Interviewer: A loop phenylalanine, with a second right beside it, marks this site on the damage-inducible protein DinB from unclassified Gammaproteobacteria. The binder is a nanobody, numbered sequentially rather than by an antibody scheme.

The target is: MLFVMLSKYHYWAYQQLYSVIEQVDDENYHKENGLFFNSIHGTLNHLLLVDRLWYSRFNHQPCKITDLGLIIIKDRNELKQAIFAQVDLWIEFTKKAANGIAPATLTYHDTKGIFKVADYQQTLCHAFNHGTHHRGQISVALTQLGKLAPEMDLIYFKNT

The starting nanobody is: QVQLVESGGGLVQAGGSLRLSCAASGFIENILKYAWYRQAPGKEREWVAAIRAKDGSTRYADSVKGRFTISRDNAKNTVYLQMNSLKPEDTAVYYCNVKSVDGDGGEYQYWGQGTQVTVSA

Predicted structure:
């Protein structure tokens, strides 16, 4: 139940964020602006990469992502579509997981190939919390461009 | 604590050239990108150039395109900035920046102390 709500919030928060991002011209969307991943576009690519990475680990189909700063989708509209498609996979996953007993641990190899054993629930929470972290960074970049901050506080999400 | 050390700054006449270097004092794991920034007196720090560690792809600020070239030596964890056709407006303290991400996605950023570049008319 908790992770179903968090995955649906993840989708809703992207909807809120993109309602403001769509007001940003291409120059400012791609411009170096002090974000760790350099731009709004770079940070959104990082978010997609990390969502795909964690999803692949939880879905037991590990992928070959080794560069978490890569621009994997150059077109901003294609990137938006890919992000929402990936979050849909998360929502489907959490709904299925809610019908069973979650393992105590998740095992995976990190991007350097090092074997890891992690707490399952904490790690799944981290996957969604990572989205909140970087969406907050993008929100700052948007207000610096003179846009209104998107409403993304979890308490305003209507989980119905 | 790893430190970045810039060198190669100095005084040069307009039209001249300088080569800046930046090296880490120790090991930095999983470097994503090297970058150069600069800060002129009374102005905010601005991005100049960047190079991705893995594939060597480069990006430049419009003000320096065609005059500056960024390069790196991954074996030495060193980044270079070749500055040609220097102009008085290039006068600034130049800062090296390294961004790295560990195997679990931990984000690390390192800054150098800066090296002065002065371009006289």
């Amino acid at each position: 139940m908790l992770f179903v709500m968090l995955s649906k919030y993840h989708y809703w928060a992207y909807q809120q964020l993109y309602s403001v991002i769509e007001q940003v011209d291409d120059e400012n969307y791609h411009k170096e602006n002090g974000l760790f991943f350099n731009s709004i576009h770079g940070t959104l690519n990082h978010l997609l990469l990390v969502d795909r990475l964690w999803y692949s680990r939880f879905n037991h189909q590990p992928c070959k992502i080794t560069d978490l700063g890569l621009i994997i989708i150059k077109d901003r509209n294609e990137l938006k579509q890919a992000i929402f498609a990936q979050v849909d996979l998360w929502i489907e996953f959490t709904k299925k997981a809610a019908n069973g007993i979650a393992p105590a641990t998740l095992t995976y190899h990190d991007t350097k190939g090092i074997f890891k054993v992690a707490d399952y629930q904490q790690t799944l929470c981290h996957a969604f919390n990572h989205g909140t972290h970087h969406r907050g960074q993008i929100s700052v970049a948007l207000t610096q461009l003179g846009k209104l901050a998107p409403e993304m506080d979890l308490i305003y999400f209507k989980n119905t | 604590q790893v430190q970045l050390v810039e060198s190669g700054g100095g005084l040069v006449q307009a039209g001249g050239s300088l080569r800046l270097s930046c090296a880490a004092s120790g090991f930095i794991e999983n470097i994503l990108k090297y970058a150069w920034y600069r800060q002129a007196p009374g102005k905010e720090r601005e991005w100049v150039a960047a190079i991705r560690a893995k594939d060597g792809s480069t990006r430049y600020a419009d003000s320096v395109k065609g005059r500056f070239t960024i390069s790196r030596d991954n074996a030495k964890n060193t980044v270079y900035l070749q500055m040609n056709s220097l102009k008085p407006e290039d006068t600034a303290v130049y800062y090296c920046n390294v961004k790295s991400v560990d195997g679990d996605g931990g984000e690390y950023q390192y800054w150098g102390q800066g090296t002065q570049v002065t371009v006289s008319a």

Designer: That phenylalanine is the target's F36, and the binder's CDR3 lies across it and F37. Every structure and outcome here is computed, not measured.

Interviewer: The binder's G105, in CDR3, grazes the target's L68. What does G105Y do to affinity?

Designer: It lowers predicted affinity sharply, and the mutant has no reliable pose. A tyrosine ring may be too bulky here.

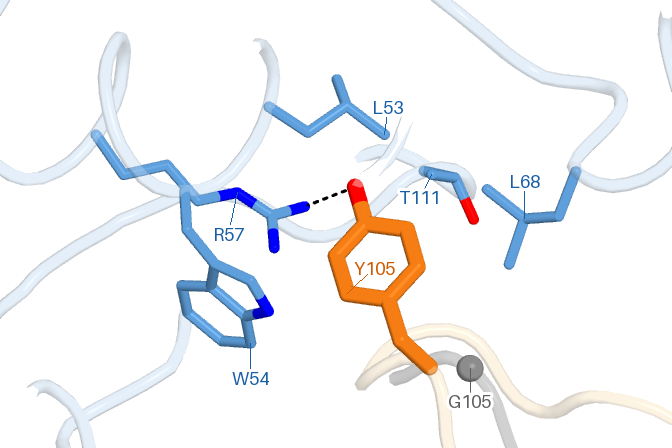
G105Y near the target's W54, R57 and L68, with the old residue gray, the new one orange and target residues blue. Each close-up shows one of several predicted models, with close polar atoms joined by dashes; the text counts only contacts that most of the models share.

Interviewer: The binder's D104 hydrogen-bonds to the target's Y108 and forms a salt bridge with K116, but sits near the negative D110. Would you expect D104G to help engagement?

Designer: No, it should hinder it greatly, and the placement becomes uncertain. Losing the polar contacts probably costs more than easing the repulsion gains.

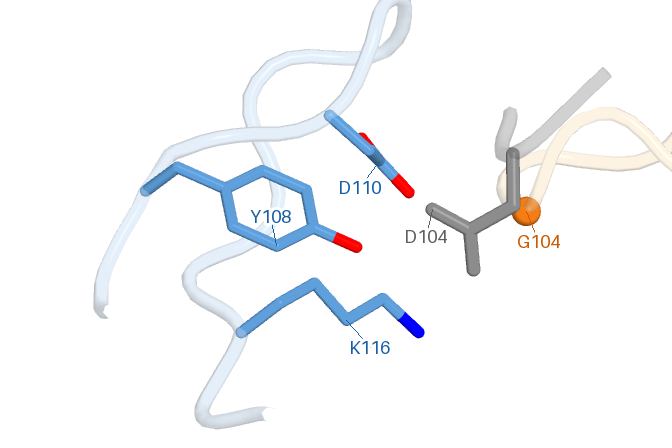
D104G beside the target's Y108, D110 and K116.

Interviewer: Also in CDR3, S100 brushes the target's F36, while V101 rests against F36, F37 and L68. Does S100E+V101P+D104V, which removes that aspartate too, gain or lose affinity?

Designer: It is predicted to lose a great deal, with no dependable pose. Proline may distort the loop and valine cannot replace aspartate's bonds, but the blame cannot be divided.

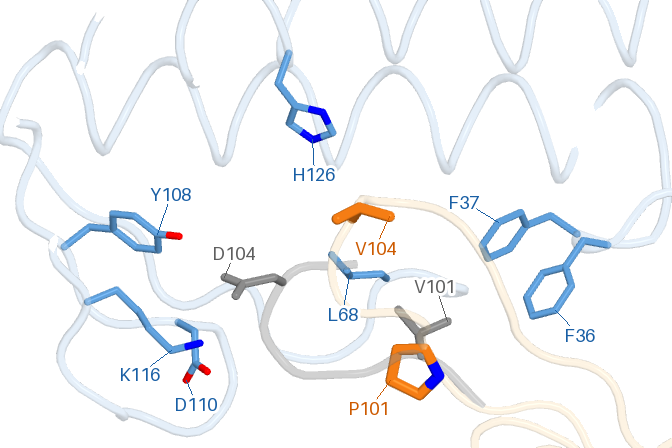
D104V and V101P laid onto the earlier pose, near the target's F36, F37, Y108 and K116.

Interviewer: In CDR2, R52 pairs with the target's D67, hydrogen-bonds to the G69 backbone and leans on L70. Explain what R52L does to binding.

Designer: It impairs modelled binding. Leucine finds no lasting contact, and the binder's N30, K54 and K99 lose their links to the target's K112, T66 and N38, respectively. Arginine's reach and charge seem to steady the wider interface.

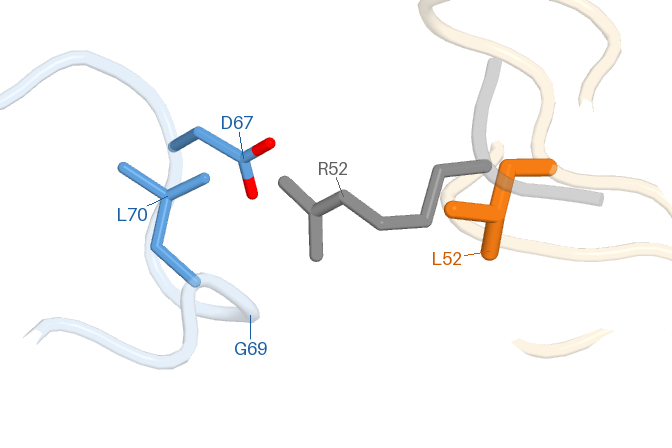
R52L with the target's D67, G69 and L70.

Interviewer: The backbone of G103, in CDR3, hydrogen-bonds with the target's T111. Is binding up, down or flat after G103K?

Designer: Far down in the prediction, with no convincing pose. A long, positive side chain may fit poorly near the target's K112 and K116.

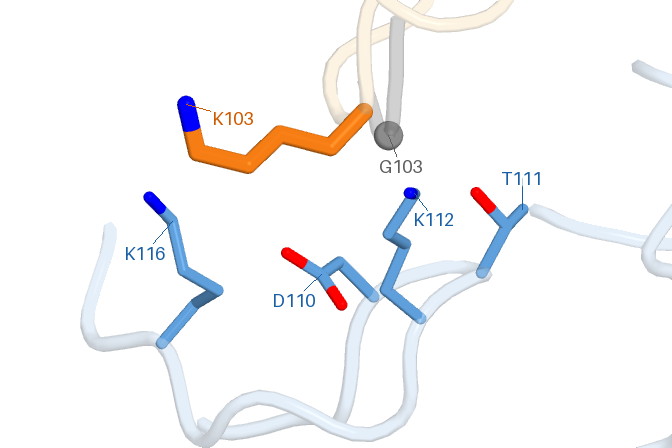
G103K among the target's D110, T111, K112 and K116.

Interviewer: L32, in CDR1, lightly touches the target's F36, F37, D67 and G69, and the binder's own Y108 and Q109 skim F36. What does L32F+Y108R+Q109H do to affinity?

Designer: It lowers computed affinity. The pose is unresolved, so the contacts cannot tell us which change is responsible.

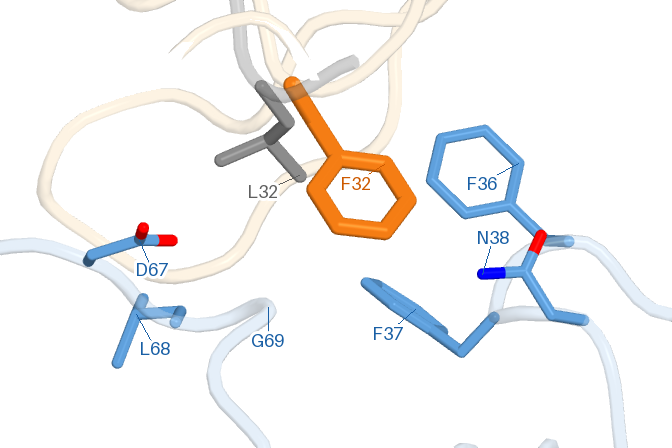
L32F near the target's F36, F37, N38 and G69.

Interviewer: E29, in CDR1, lies against the target's K112 in a salt bridge. Would you expect E29R to help?

Designer: Yes, it should help, and this mutant becomes the working design. Arginine gives up the salt bridge and makes no stable contact of its own, so the contacts leave the gain unexplained.

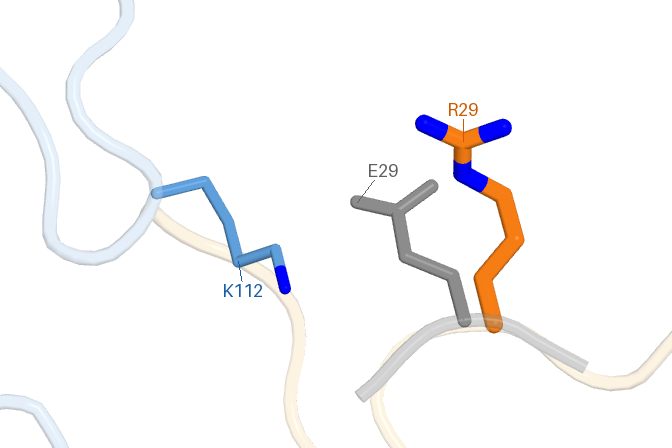
E29R and the target's K112.

Interviewer: K99, in CDR3, rests on the target's F36 and hydrogen-bonds to N38 and the backbone of L35 and F36. Does K99F gain or lose affinity against the working design?

Designer: It loses predicted affinity. Phenylalanine still meets F36, and the binder's E107 gains a hydrogen bond to the target's H46. That apparently fails to make up for the bonds that lysine's amino group donates.

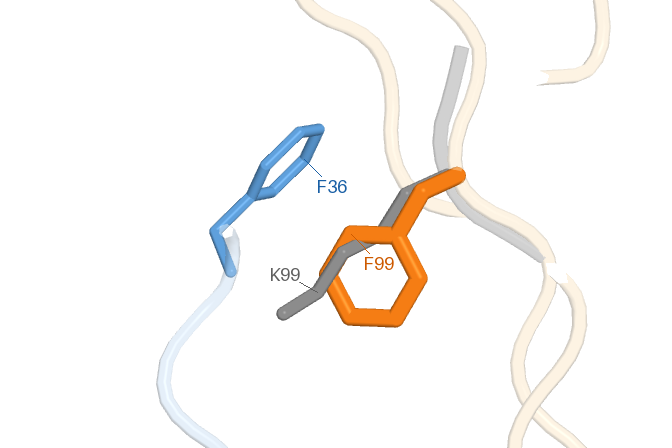
K99F at the target's F36, with the old binder laid onto the new pose.

Interviewer: Return to the binder's G105, at the edge of the target's L68. Explain what G105P does to binding.

Designer: It severely impairs modelled binding, leaving no trustworthy pose. Proline restricts the backbone, which may not suit the loop as this design presents it.

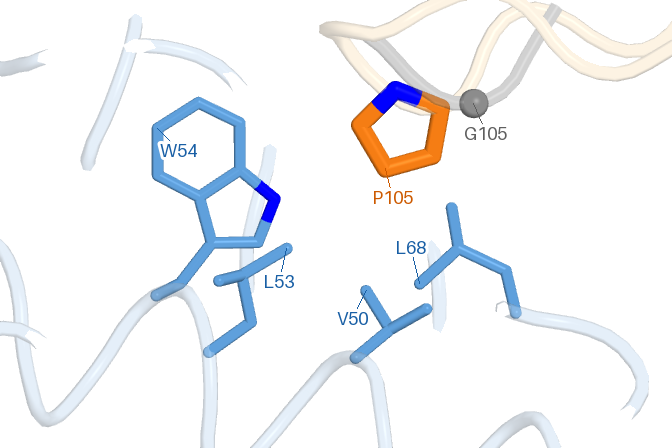
G105P near the target's V50, L53, W54 and L68.

Interviewer: The binder's N30 now touches and hydrogen-bonds to the target's K112, L32 sits against F37 and G69, and the binder's Y108 grazes F36. Up, down or flat after N30S+L32I+Y108I?

Designer: Steeply down, by prediction, and the docking is uncertain. Serine may fall short of K112, or isoleucine's branch may fit badly, but no change is isolated.

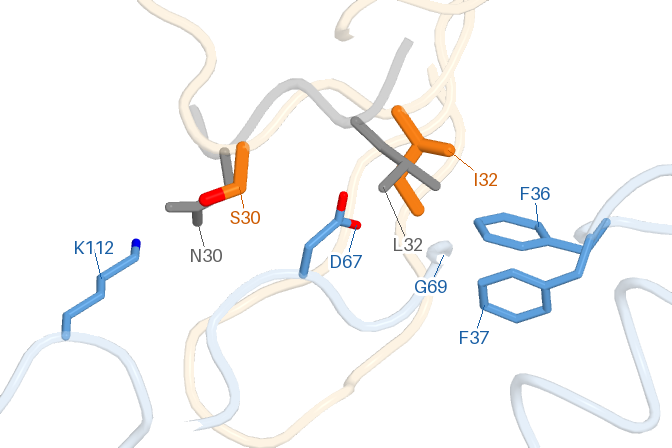
L32I and N30S with the target's F37, G69 and K112.

Interviewer: What does L32P alone, replacing that leucine against the target's F37 and G69, do to affinity?

Designer: It lowers expected affinity greatly, and no clear pose emerges. Proline probably sacrifices leucine's packing and may bend CDR1.

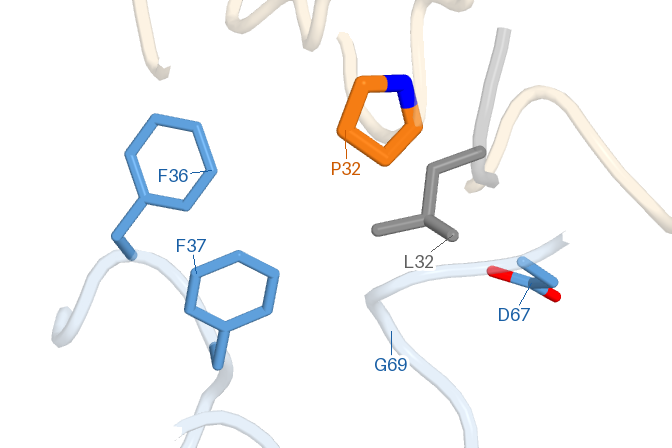
L32P beside the target's F36, F37, D67 and G69.

Interviewer: The binder's K99 still bonds to the target's L35, F36 and N38. Would you expect K99L to help engagement?

Designer: No, it should hinder it badly. Leucine contacts F36 and F37 without those hydrogen bonds. CDR3 also rearranges its contacts: V101 leaves the target's F36, and G103 trades a bond to T111 for one to R57. As with phenylalanine, hydrophobic contact seems a poor substitute for lysine's charged tip.

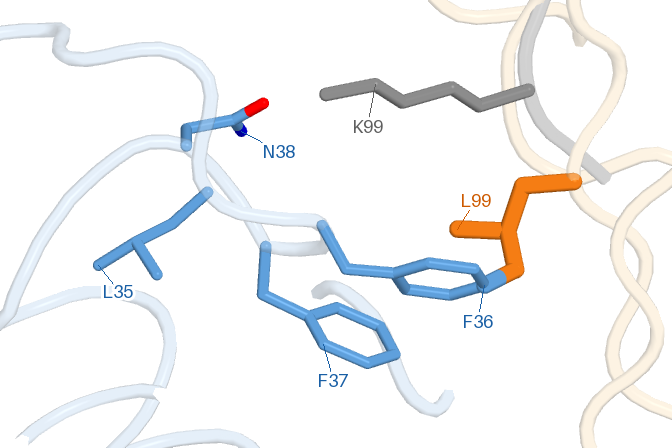
K99L against the target's L35, F36, F37 and N38.

Interviewer: The binder's S100 has only glancing contact with the target's F36. Does S100N gain or lose affinity?

Designer: It is predicted to lose affinity. Asparagine touches F36 just as lightly, so local contacts do not explain this. Farther away, the binder's D62 approaches the target's E27, a possible repulsion.

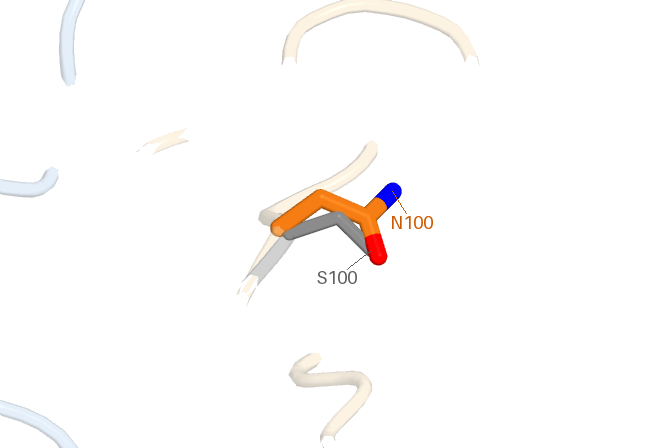
S100N, with no target residue close enough to draw.

Interviewer: The binder's V101 nestles against the target's F36, F37 and L68. Explain what V101I does to binding.

Designer: It enhances modelled binding and joins E29R in the working design. Isoleucine contacts F37 and L68, though no longer F36. Its extra carbon may fill this hydrophobic patch better while keeping valine's branched shape.

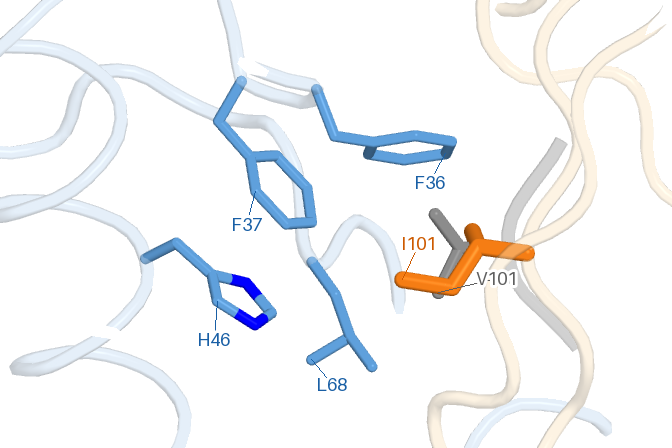
V101I among the target's F36, F37, H46 and L68.

Interviewer: The binder's L32 now rests on the target's G69, R59 in CDR2 forms a salt bridge with E32, and G105 brushes L68. Up, down or flat after L32F+R59H+G105P?

Designer: Up, in the prediction, and all three changes carry forward. The pose shifts. F32 spreads across the target's F36, F37, N38 and G69, H59 lies against E32, and P105 only grazes L68. The binder's K33 gains bonds to the L35 and F36 backbone, while R52 releases D67 and G69, and N30 leaves K112.

The broader aromatic packing is a plausible reason, but L32F also appears in a losing combination, and G105P alone fares very badly in an earlier design. Their effects seem to depend on context, so the credit goes to the set.

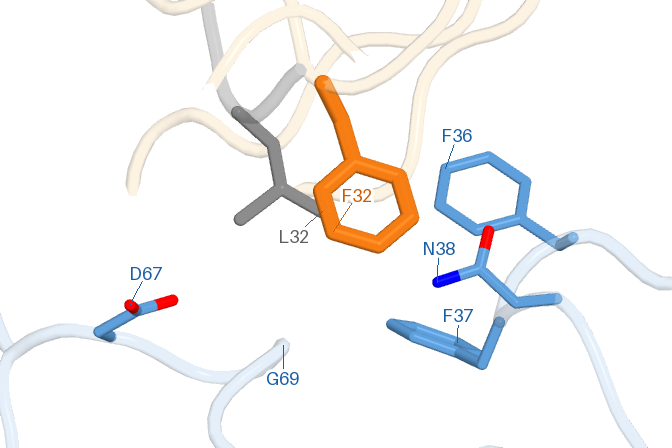
L32F with the target's F36, F37, N38, D67 and G69.

Interviewer: With F32 on that patch, the binder's D102 pairs with the target's K112, and G103 skims L68, T111 and K112. What does F32Y+D102T+G103S do to affinity?

Designer: It lowers predicted affinity sharply. Tyrosine keeps F36 and F37 and hydrogen-bonds to N38, but loses G69. Threonine gives up the salt bridge. Serine bonds to D110 and, through its backbone, T111, while the binder's D104 loses a bond to T111. The lost charge pair may outweigh the new bonds, though any of the three changes could be responsible.

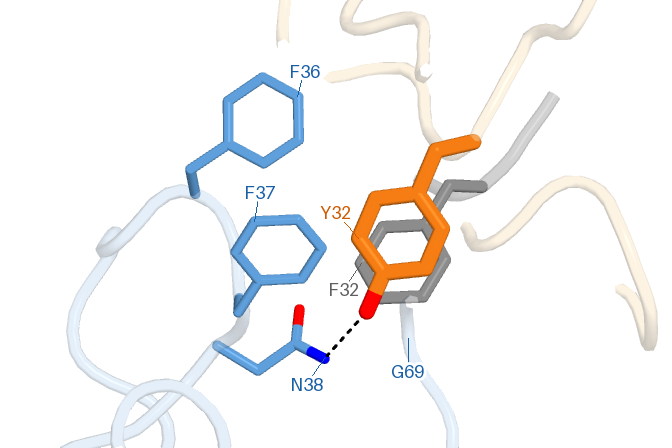
F32Y beside the target's F36, F37, N38 and G69.

Interviewer: Which design comes out best overall?

Designer: E29R+L32F+R59H+V101I+G105P, which is predicted to bind far better than the start, with a confidently modelled interface.

Its sequence is: QVQLVESGGGLVQAGGSLRLSCAASGFIRNIFKYAWYRQAPGKEREWVAAIRAKDGSTHYADSVKGRFTISRDNAKNTVYLQMNSLKPEDTAVYYCNVKSIDGDPGEYQYWGQGTQVTVSA

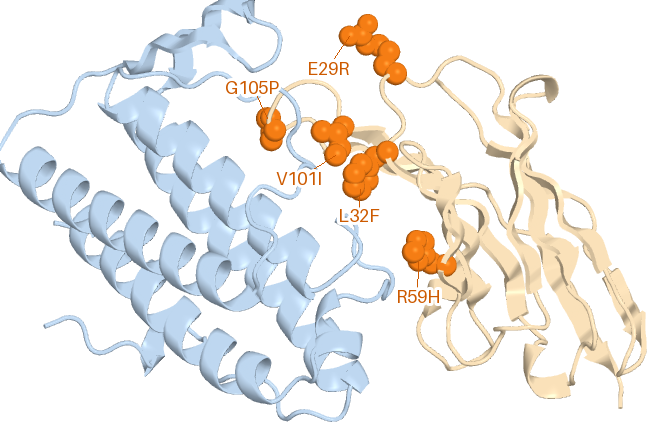
The whole final complex, with the target pale blue, the binder pale orange and side chains that differ from the start as orange spheres.

Interviewer: What does this target want from a binder?

Designer: The predictions favor covering the target's F36 and F37, here with an aromatic ring at binder position 32 and a branched hydrophobic side chain at 101 that also reaches L68. In the final pose both touch both phenylalanines. So does the binder's E107, which also hydrogen-bonds to the target's H46 and H134. At binder position 99, lysine is preferred to phenylalanine or leucine, although it ends up only resting on F36, with the binder's K33 bonding to that loop.

Around this core they favor complementary charges: the binder's K33 and R52 with the target's E32, and the binder's D62, D102 and D104 with the target's K31, K112 and R57, respectively. The framework contributes too, with W47 lying along the target's E32 to G34.

They disfavor hydrophobic replacements for the binder's R52 or K99, removing D104, proline at 32, asparagine at 100, and bulky side chains at 103 or 105. Proline at 105 is tolerated only alongside other changes, so a change is best judged in the design that will carry it.